# Reading the interface of a helical minibinder for an FCP1 homology domain

The target is an FCP1 homology domain-containing protein from Candidatus Levybacteria: MKQKVVLFDIDYTLFNTDVFKETQLKKHSVYDEVYDVLKKLSKIARLAIFSEGETNFQKTKLHRTDIMKYFNEHDIHISKSKIDKLTPVIRKYSYGKLFLVDDKLSILFDAKRMLPKVFTIWMKRGMYAENQKEIKGFKPDFEVKSLKEIVSIIHNS

The starting binder has 66 residues: MSSDSRDIEREIARLDRTFWSEIEAWMFELEKRGLNNEAVRKALQKIIRRLDRAYEKAWKALREAR

This is the structural model for those sequences.
């Protein structure tokens, strides 16, 4: 049986970026369902981060929201460019059932082209998802509006 | 959809990433110097709102160009 691996984006997926922006970059919070979802998924899958941004700036979001404990340091991938790191990150987890959760449809598209077996989950939340237009010839494997929906997806896949 | 349209979409995303890189660098430097006060944060919030609006307008223009 292959290990299940869930690669999470930070902003608009785990981390409530709109609250952060509206509070003048002061309030670090996750969406309401995140703690319960991470707790449940940690029992059935390896949890990992794939995020775009400056390393310390993004790690502060994980630390101040108290979700860092769900991720081993070796499974936290933060880069100024997701495109440049997509291949090595995806290949690291190609031994298992890999689920990629991201609000940006283009990242899911590129990941699916790189590893056709990847399970793509479009997190339809926040300004990037709201403004994203469809990519012709591409449909993510799953589309969700809340991370509550991914627990059954991961369990049953 | 043409490769030119996807190139424009990628450039919009690259510019947004570039702006956020500057915000991240400013936040680091301001915290390091003890200058991260409410007035500075309010100014950053206004700048972010203007960028987010510009991002939304760029995507709207791209969708309507079809």
């Amino acid at each position: 049986m292959k290990q299940k691996v869930v690669l999470f984006d930070i902003d608009y997926t785990l981390f409530n970026t709109d609250v952060f922006k509206e509070t003048q970059l002061k309030k670090h919070s996750v969406y309401d369902e995140v703690y319960d979802v991470l707790k449940k998924l940690s029992k059935i899958a390896r949890l990992a981060i794939f995020s775009e941004g400056e390393t310390n700036f993004q790690k502060t979001k994980l630390h101040r929201t108290d979700i860092m404990k769900y991720f081993n340091e070796h499974d936290i991938h933060i880069s100024k460019s997701k495109i440049d790191k997509l291949t090595p990150v995806i290949r690291k987890y190609s031994y298992g059932k890999l689920f990629l959760v991201d609000d940006k449809l283009s990242i899911l598209f590129d990941a699916k082209r790189m590893l056709p077996k990847v399970f793509t989950i479009w997190m339809k939340r926040g300004m990037y998802a709201e403004n994203q237009k469809e990519i012709k010839g591409f449909k993510p494997d799953f589309e969700v509006k809340s991370l509550k929906e991914i627990v059954s997806i991961i369990h049953n896949s | 959809m043409s490769s030119d349209s996807r190139d424009i979409e990628r450039e919009i995303a690259r510019l947004d990433r570039t702006f956020w890189s500057e915000i991240e660098a400013w936040m680091f430097e301001l915290e390091k110097r003890g200058l991260n006060n409410e007035a500075v944060r309010k100014a950053l919030q206004k700048i972010i709102r203007r960028l987010d609006r510009a991002y939304e307008k760029a995507w709207k223009a791209l969708r309507e160009a079809r």

The binder lays two helices across the target. Helix 1 reaches target Glu52, Glu54, Phe57 and Tyr128, while helix 2 runs from target Lys21–Lys26 to Met127, Asn131 and Lys133. All structures and binding effects described here are computed, not measured.

## Glu24Leu + Gln45Asn + Arg66Asp

Glu24Leu + Gln45Asn + Arg66Asp is predicted to impair binding severely, leaving no reliable pose. Binder Glu24 originally hydrogen-bonds to the backbone of target Glu54, which leucine's side chain cannot do. Binder Gln45 bonds to the backbone of target Lys21 and Glu22, perhaps beyond asparagine's reach. Binder Arg66 starts beside target Lys133, a like charge.

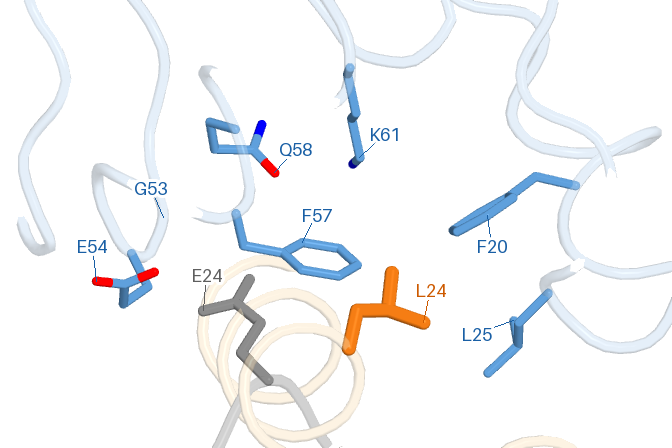
Glu24Leu near target Glu54 and Phe57, with the old side chain gray, the new one orange and target residues blue. Each close-up shows one of several predicted models, with close polar atoms joined by dashes; the text goes by what most predictions agree on, which may be fewer bonds.

## Glu9Asp + Glu31Tyr + Glu56Ser

With Glu9Asp + Glu31Tyr + Glu56Ser, the complex is predicted to be greatly destabilized, and its arrangement becomes uncertain. Aspartate shortens the binder's salt bridge partner for target Lys133. Tyrosine removes an acid near target Arg64, and serine offers less to pack against target Asn131. Any of these could contribute.

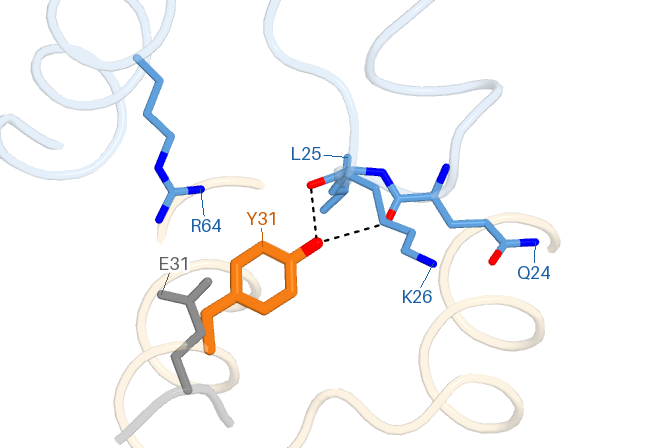
Glu31Tyr with target Leu25, Lys26 and Arg64.

## Glu24Tyr + Arg41Gln + Arg63Tyr

The mutant Glu24Tyr + Arg41Gln + Arg63Tyr is predicted to impair binding sharply. No dependable placement emerges. Each replaced side chain bonds to target backbone: binder Glu24 at Glu54, binder Arg41 at Gln24 and Leu25, and binder Arg63 at Asn131. Such bonds demand precise geometry, which the substitutes may lack.

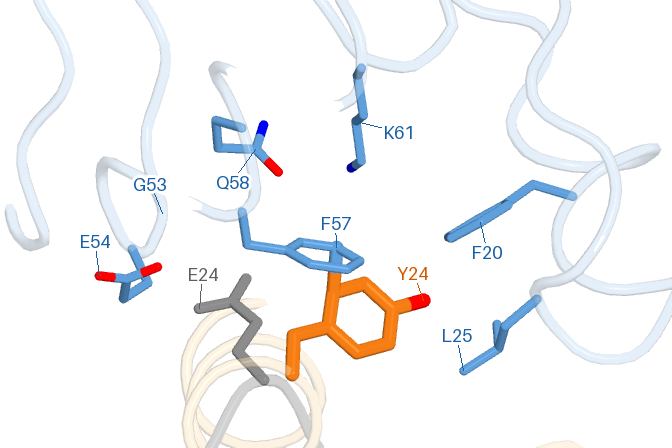
Glu24Tyr beside target Glu54, Phe57 and Lys61.

## Asp16Ser + Arg17Met + Ile48Val

Asp16Ser + Arg17Met + Ile48Val is predicted to destabilize the complex badly, with no trustworthy docking. Serine may fall short of target Tyr128, the hydrogen-bond partner of binder Asp16. Methionine cannot reproduce binder Arg17's bond to the backbone of target Glu52, and valine trims the side chain resting on target Lys21 and Leu25.

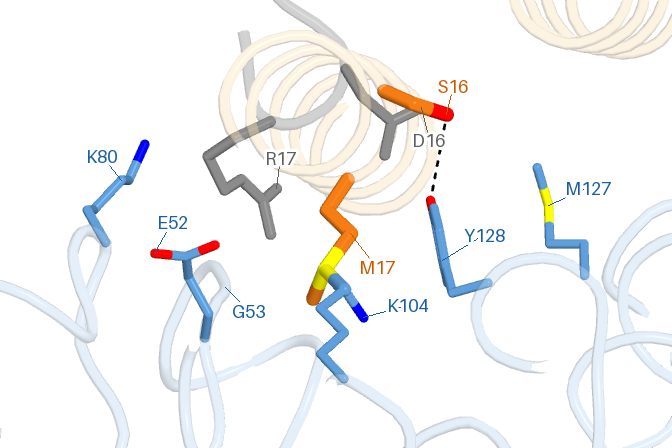
Arg17Met and Asp16Ser near target Glu52 and Tyr128.

## Glu31Asp + Trp59Glu + Leu62Glu

For Glu31Asp + Trp59Glu + Leu62Glu, binding is predicted to be heavily impaired, and the pose is unresolved. Binder Trp59 lies against target Asn131 and Lys133, whereas the other two positions only graze the target. Exchanging two hydrophobic residues for neighboring acids might cost both packing and helix stability.

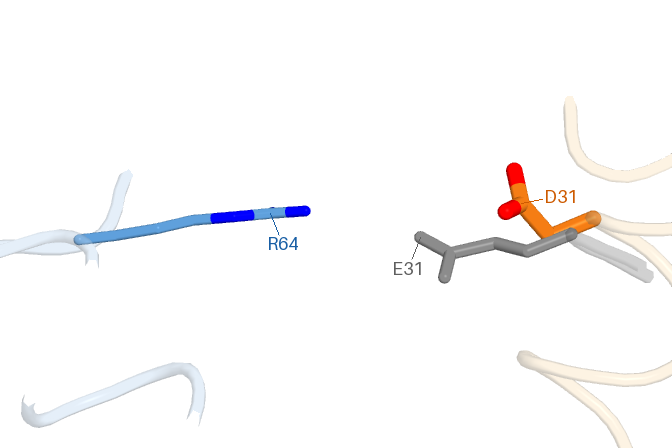
Glu31Asp near target Arg64, with the mutant overlaid on the earlier pose.

## Glu31Gln + Arg49Val + Glu56Asp

Combining Glu31Gln + Arg49Val + Glu56Asp is predicted to impair binding greatly, leaving the binder's position in doubt. Of these binder residues, only Glu56 makes an appreciable contact, with target Asn131, so contacts explain little. Valine and aspartate both favor helices less than the residues they replace, which may matter.

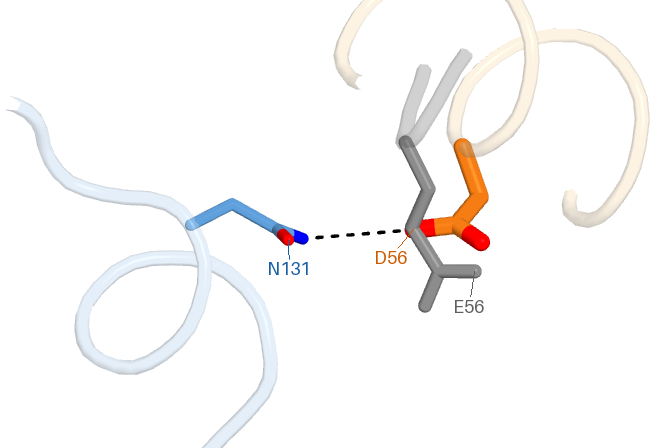
Glu56Asp beside target Asn131.

## Ser5Ala + Ile23Val + Glu24Phe

Ser5Ala + Ile23Val + Glu24Phe is predicted to destabilize the complex severely. No convincing pose remains. Binder Ser5 and Ile23 are marginal to the interface, so suspicion falls on position 24. Phenylalanine might seem a good neighbor for target Phe57, but it cannot hydrogen-bond to the backbone of target Glu54.

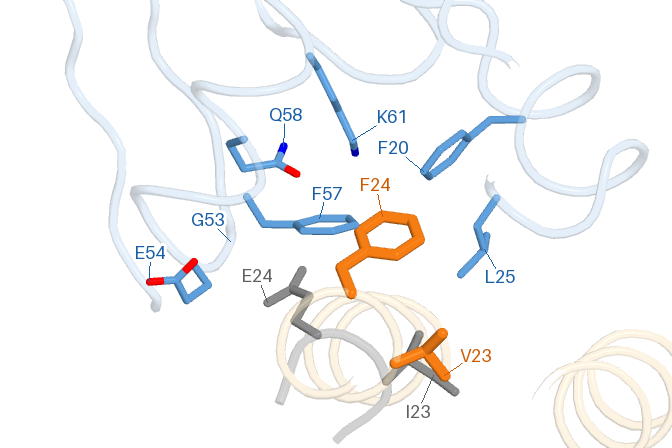
Glu24Phe and Ile23Val near target Leu25, Glu54 and Phe57.

## Arg41Phe + Leu62Tyr + Arg66Glu

With Arg41Phe + Leu62Tyr + Arg66Glu, binding is predicted to be strongly impaired, and no clear bound arrangement appears. Phenylalanine lacks the donors that binder Arg41 offers to the backbone of target Gln24 and Leu25. Binder position 62 is peripheral. An acid at 66 should suit target Lys133, but any benefit is hidden here.

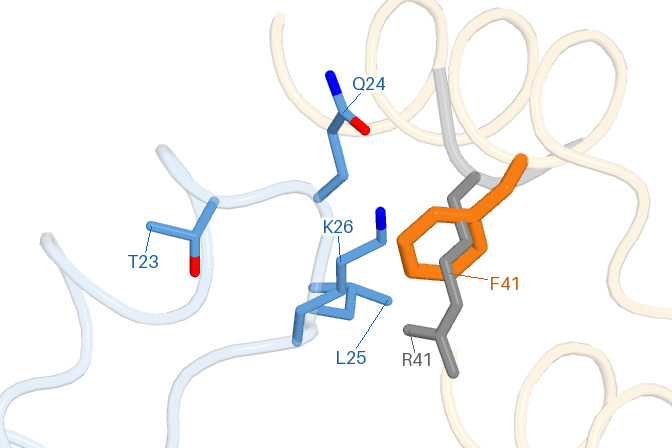
Arg41Phe near target Gln24, Leu25 and Lys26, with the mutant overlaid on the earlier pose.

## Glu24Gln + Ile48Leu + Glu56Tyr

Glu24Gln + Ile48Leu + Glu56Tyr is predicted to impair binding drastically, again without a credible pose. Glutamine preserves length and hydrogen-bonding ability. Leucine, however, moves the branch point of the side chain facing target Lys21 and Leu25, and tyrosine adds bulk beside target Asn131. Either might spoil the fit.

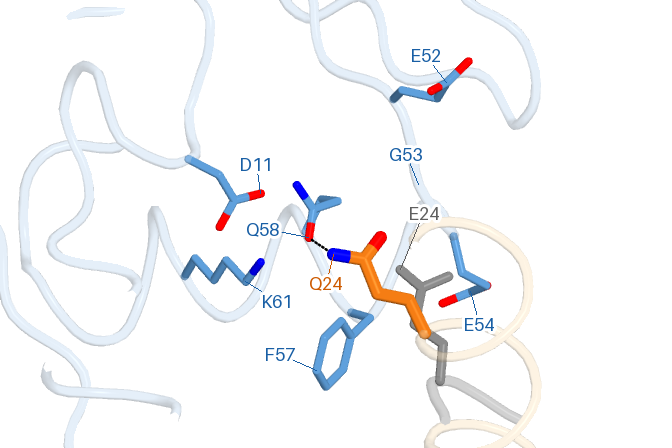
Glu24Gln beside target Gly53, Glu54 and Phe57.

## Trp20Lys + Leu44Val + Glu56Val

Trp20Lys + Leu44Val + Glu56Val is predicted to improve binding and replaces the starting binder as the best design so far. Binder Trp20 rested on target Lys21, whereas the new lysine hydrogen-bonds to target Tyr128. Binder Val56 maintains the packing on target Asn131, and Val44, like the leucine before it, just brushes target Leu25.

Elsewhere, binder Phe28 gains contact with target Phe57, and binder Glu31 forms a salt bridge with target Arg64. Target Lys133 loses its packing with binder Trp59 but also the nearby like charge of binder Arg66. The gain may therefore reflect a reseating of the interface. All three replacements carry forward.

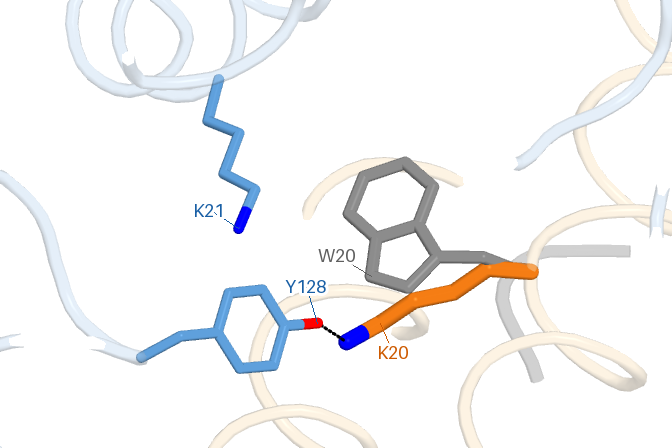
Trp20Lys with target Lys21 and Tyr128.

## Glu24Gln + Met27Phe + Ile48Val

Adding Glu24Gln + Met27Phe + Ile48Val is predicted to destabilize the complex greatly. The binder shifts, none of these positions keeps a consistent contact, and binder Arg10 and Arg17 lose their bonds to target Asp110 and Glu52. Binder Met27 and Ile48 both pressed on target Leu25, so enlarging one while shrinking the other plausibly upsets their shared fit.

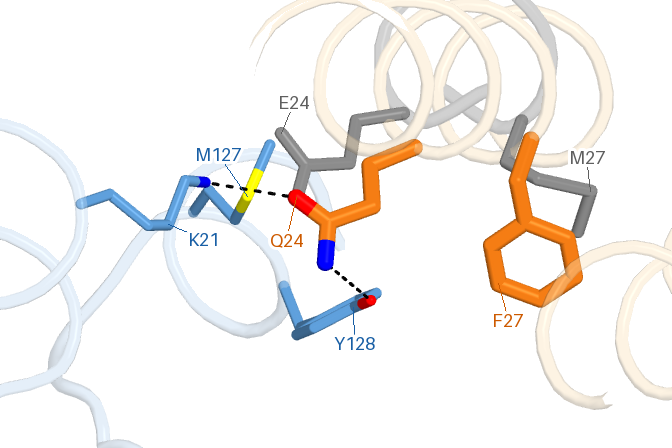
Glu24Gln and Met27Phe with target Lys21, Met127 and Tyr128, with the old binder overlaid on the new pose.

## Ser2Lys + Phe28Leu + Trp59Gln

Ser2Lys + Phe28Leu + Trp59Gln is predicted to leave binding essentially unchanged and is not retained. Binder Leu28 still covers target Asn56 and Phe57, exchanging Thr60 for Glu54. Binder position 2 stays free of the target, and position 59 touches it lightly before and after. A salt bridge appears between binder Arg49 and target Glu22. In this background, neither aromatic ring seems essential.

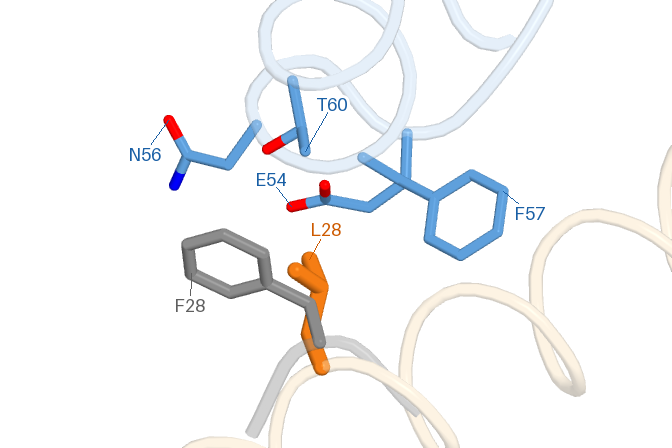
Phe28Leu among target Glu54, Asn56, Phe57 and Thr60.

## Arg17Met + Lys42Glu + Asp52Ala

The mutant Arg17Met + Lys42Glu + Asp52Ala is predicted to impair binding severely and cannot be placed with confidence. Alanine eliminates the binder's salt bridge to target Lys21, methionine forfeits the backbone bond to target Glu52, and glutamate reverses the charge beside target Gln24. Weakening both helices' contacts at once may be too costly.

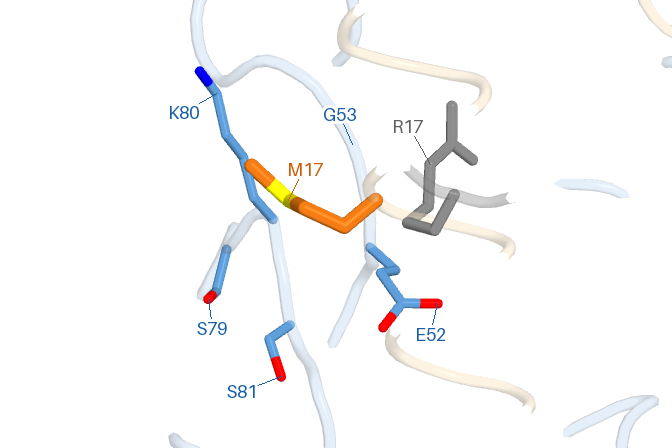
Arg17Met near target Glu52, Gly53 and Lys80, with the mutant overlaid on the earlier pose.

## Arg6Tyr + Glu22Leu + Gln45Glu

With Arg6Tyr + Glu22Leu + Gln45Glu, the complex is predicted to be destabilized. Binder Tyr6 gains packing on target Ser106 and Phe109 and a hydrogen bond to Asp110, while binder Leu22 loses a faint contact with target Lys80. Binder Glu45 still touches target Gln24 but, lacking an amide donor, drops the backbone bonds to target Lys21 and Glu22. Packing by binder Phe28 and Ile48 also thins. These central losses seem to outweigh the peripheral gains.

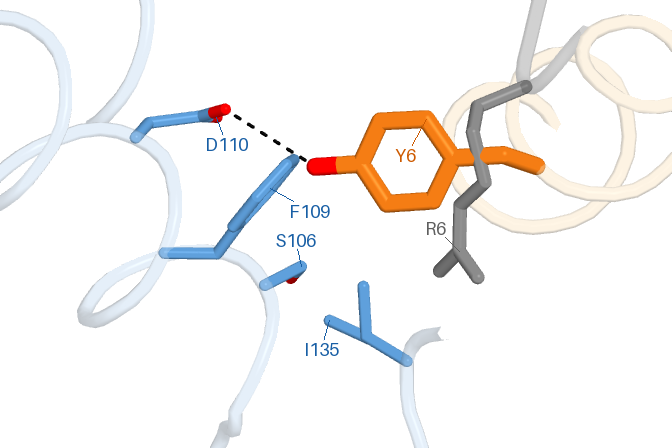
Arg6Tyr near target Ser106, Phe109 and Asp110.

## Glu24Gln + Arg49Gln + Arg66Asp

Glu24Gln + Arg49Gln + Arg66Asp is predicted to stabilize the complex, and all three replacements enter the best design so far. Binder Gln24 keeps the backbone bond to target Glu54 and the packing on Phe57, while removing a charge beside that acidic residue. Binder position 49 has no lasting contact either way. Binder Asp66 forms a salt bridge with target Lys133, as does binder Glu9.

Binder Arg17 trades its backbone bond for a salt bridge with target Glu52, and binder Arg10 releases target Asp110. Better charge matching is a plausible explanation. Glu24Gln and Arg66Asp both appeared in poorer mutants, showing how companions and background can mask a useful or harmless replacement.

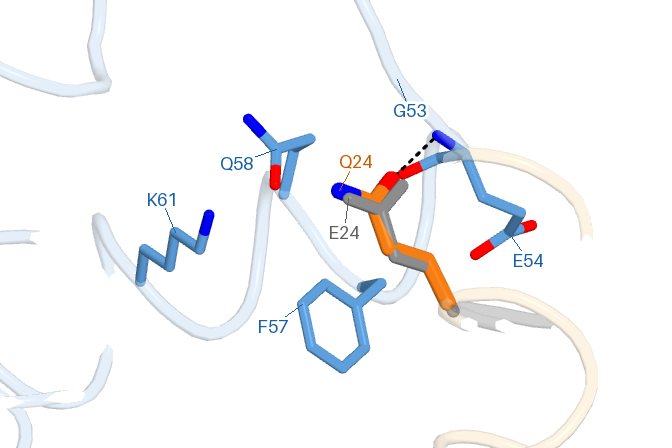
Glu24Gln with target Glu54, Phe57 and Gln58.

## Glu38Gln + Ile48Arg + Trp59Tyr

Glu38Gln + Ile48Arg + Trp59Tyr is predicted to impair binding greatly, leaving no secure pose. Binder positions 38 and 59 only skim the target. Arginine at 48 is the likeliest cause, since it puts a long, positive side chain where isoleucine packed on target Lys21 and Leu25.

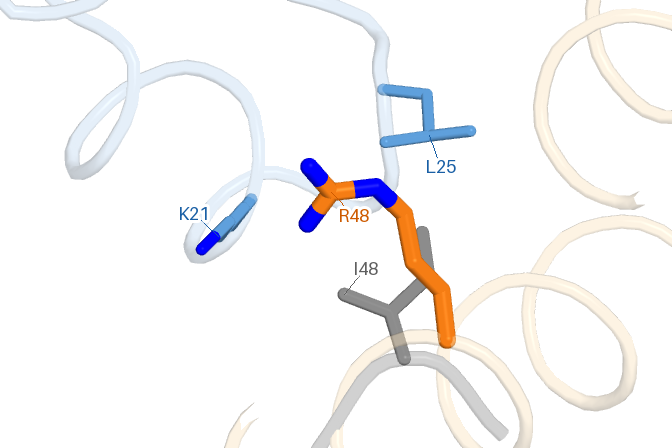
Ile48Arg near target Lys21 and Leu25, with the mutant overlaid on the earlier pose.

## What this target wants from a binder

The best design overall carries Trp20Lys + Glu24Gln + Leu44Val + Arg49Gln + Glu56Val + Arg66Asp and is predicted to bind better than the start: MSSDSRDIEREIARLDRTFKSEIQAWMFELEKRGLNNEAVRKAVQKIIQRLDRAYVKAWKALREAD

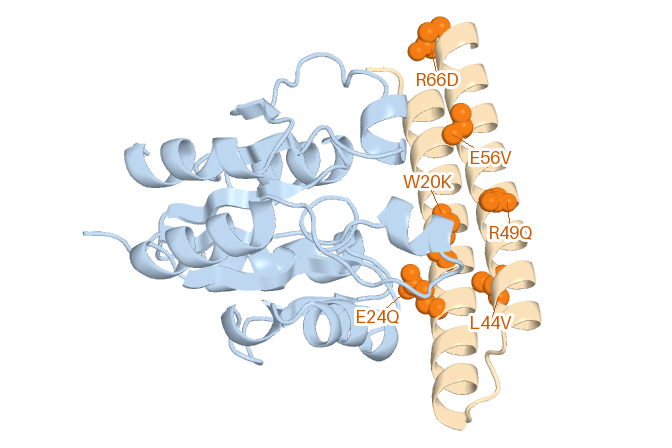
The final complex, with the target pale blue, the binder pale orange and changed side chains as orange spheres.

Every mutant combines replacements, so individual preferences remain inferences. The predictions favor a hydrophobic center, with binder Met27, Ile48 and Phe28 (or leucine at 28) covering target Leu25 and Phe57. Around it they favor binder Gln24, Gln45 and Arg63 bonding to target backbone, and binder Arg41 against target Gln24 and Lys26. Binder Asp16, Lys20 and Tyr55 surround target Tyr128, and a compact valine at binder position 56 meets target Asn131.

They also favor complementary charges: binder Glu9 and Asp66 for target Lys133, binder Asp52 for target Lys21, binder Glu31 for target Arg64, and binder Arg17 for target Glu52. The changes to avoid, on these predictions, are hydrophobic or aromatic residues at binder position 24, replacement of Ile48, and loss of the hydrogen-bond donors at 17, 41 and 45.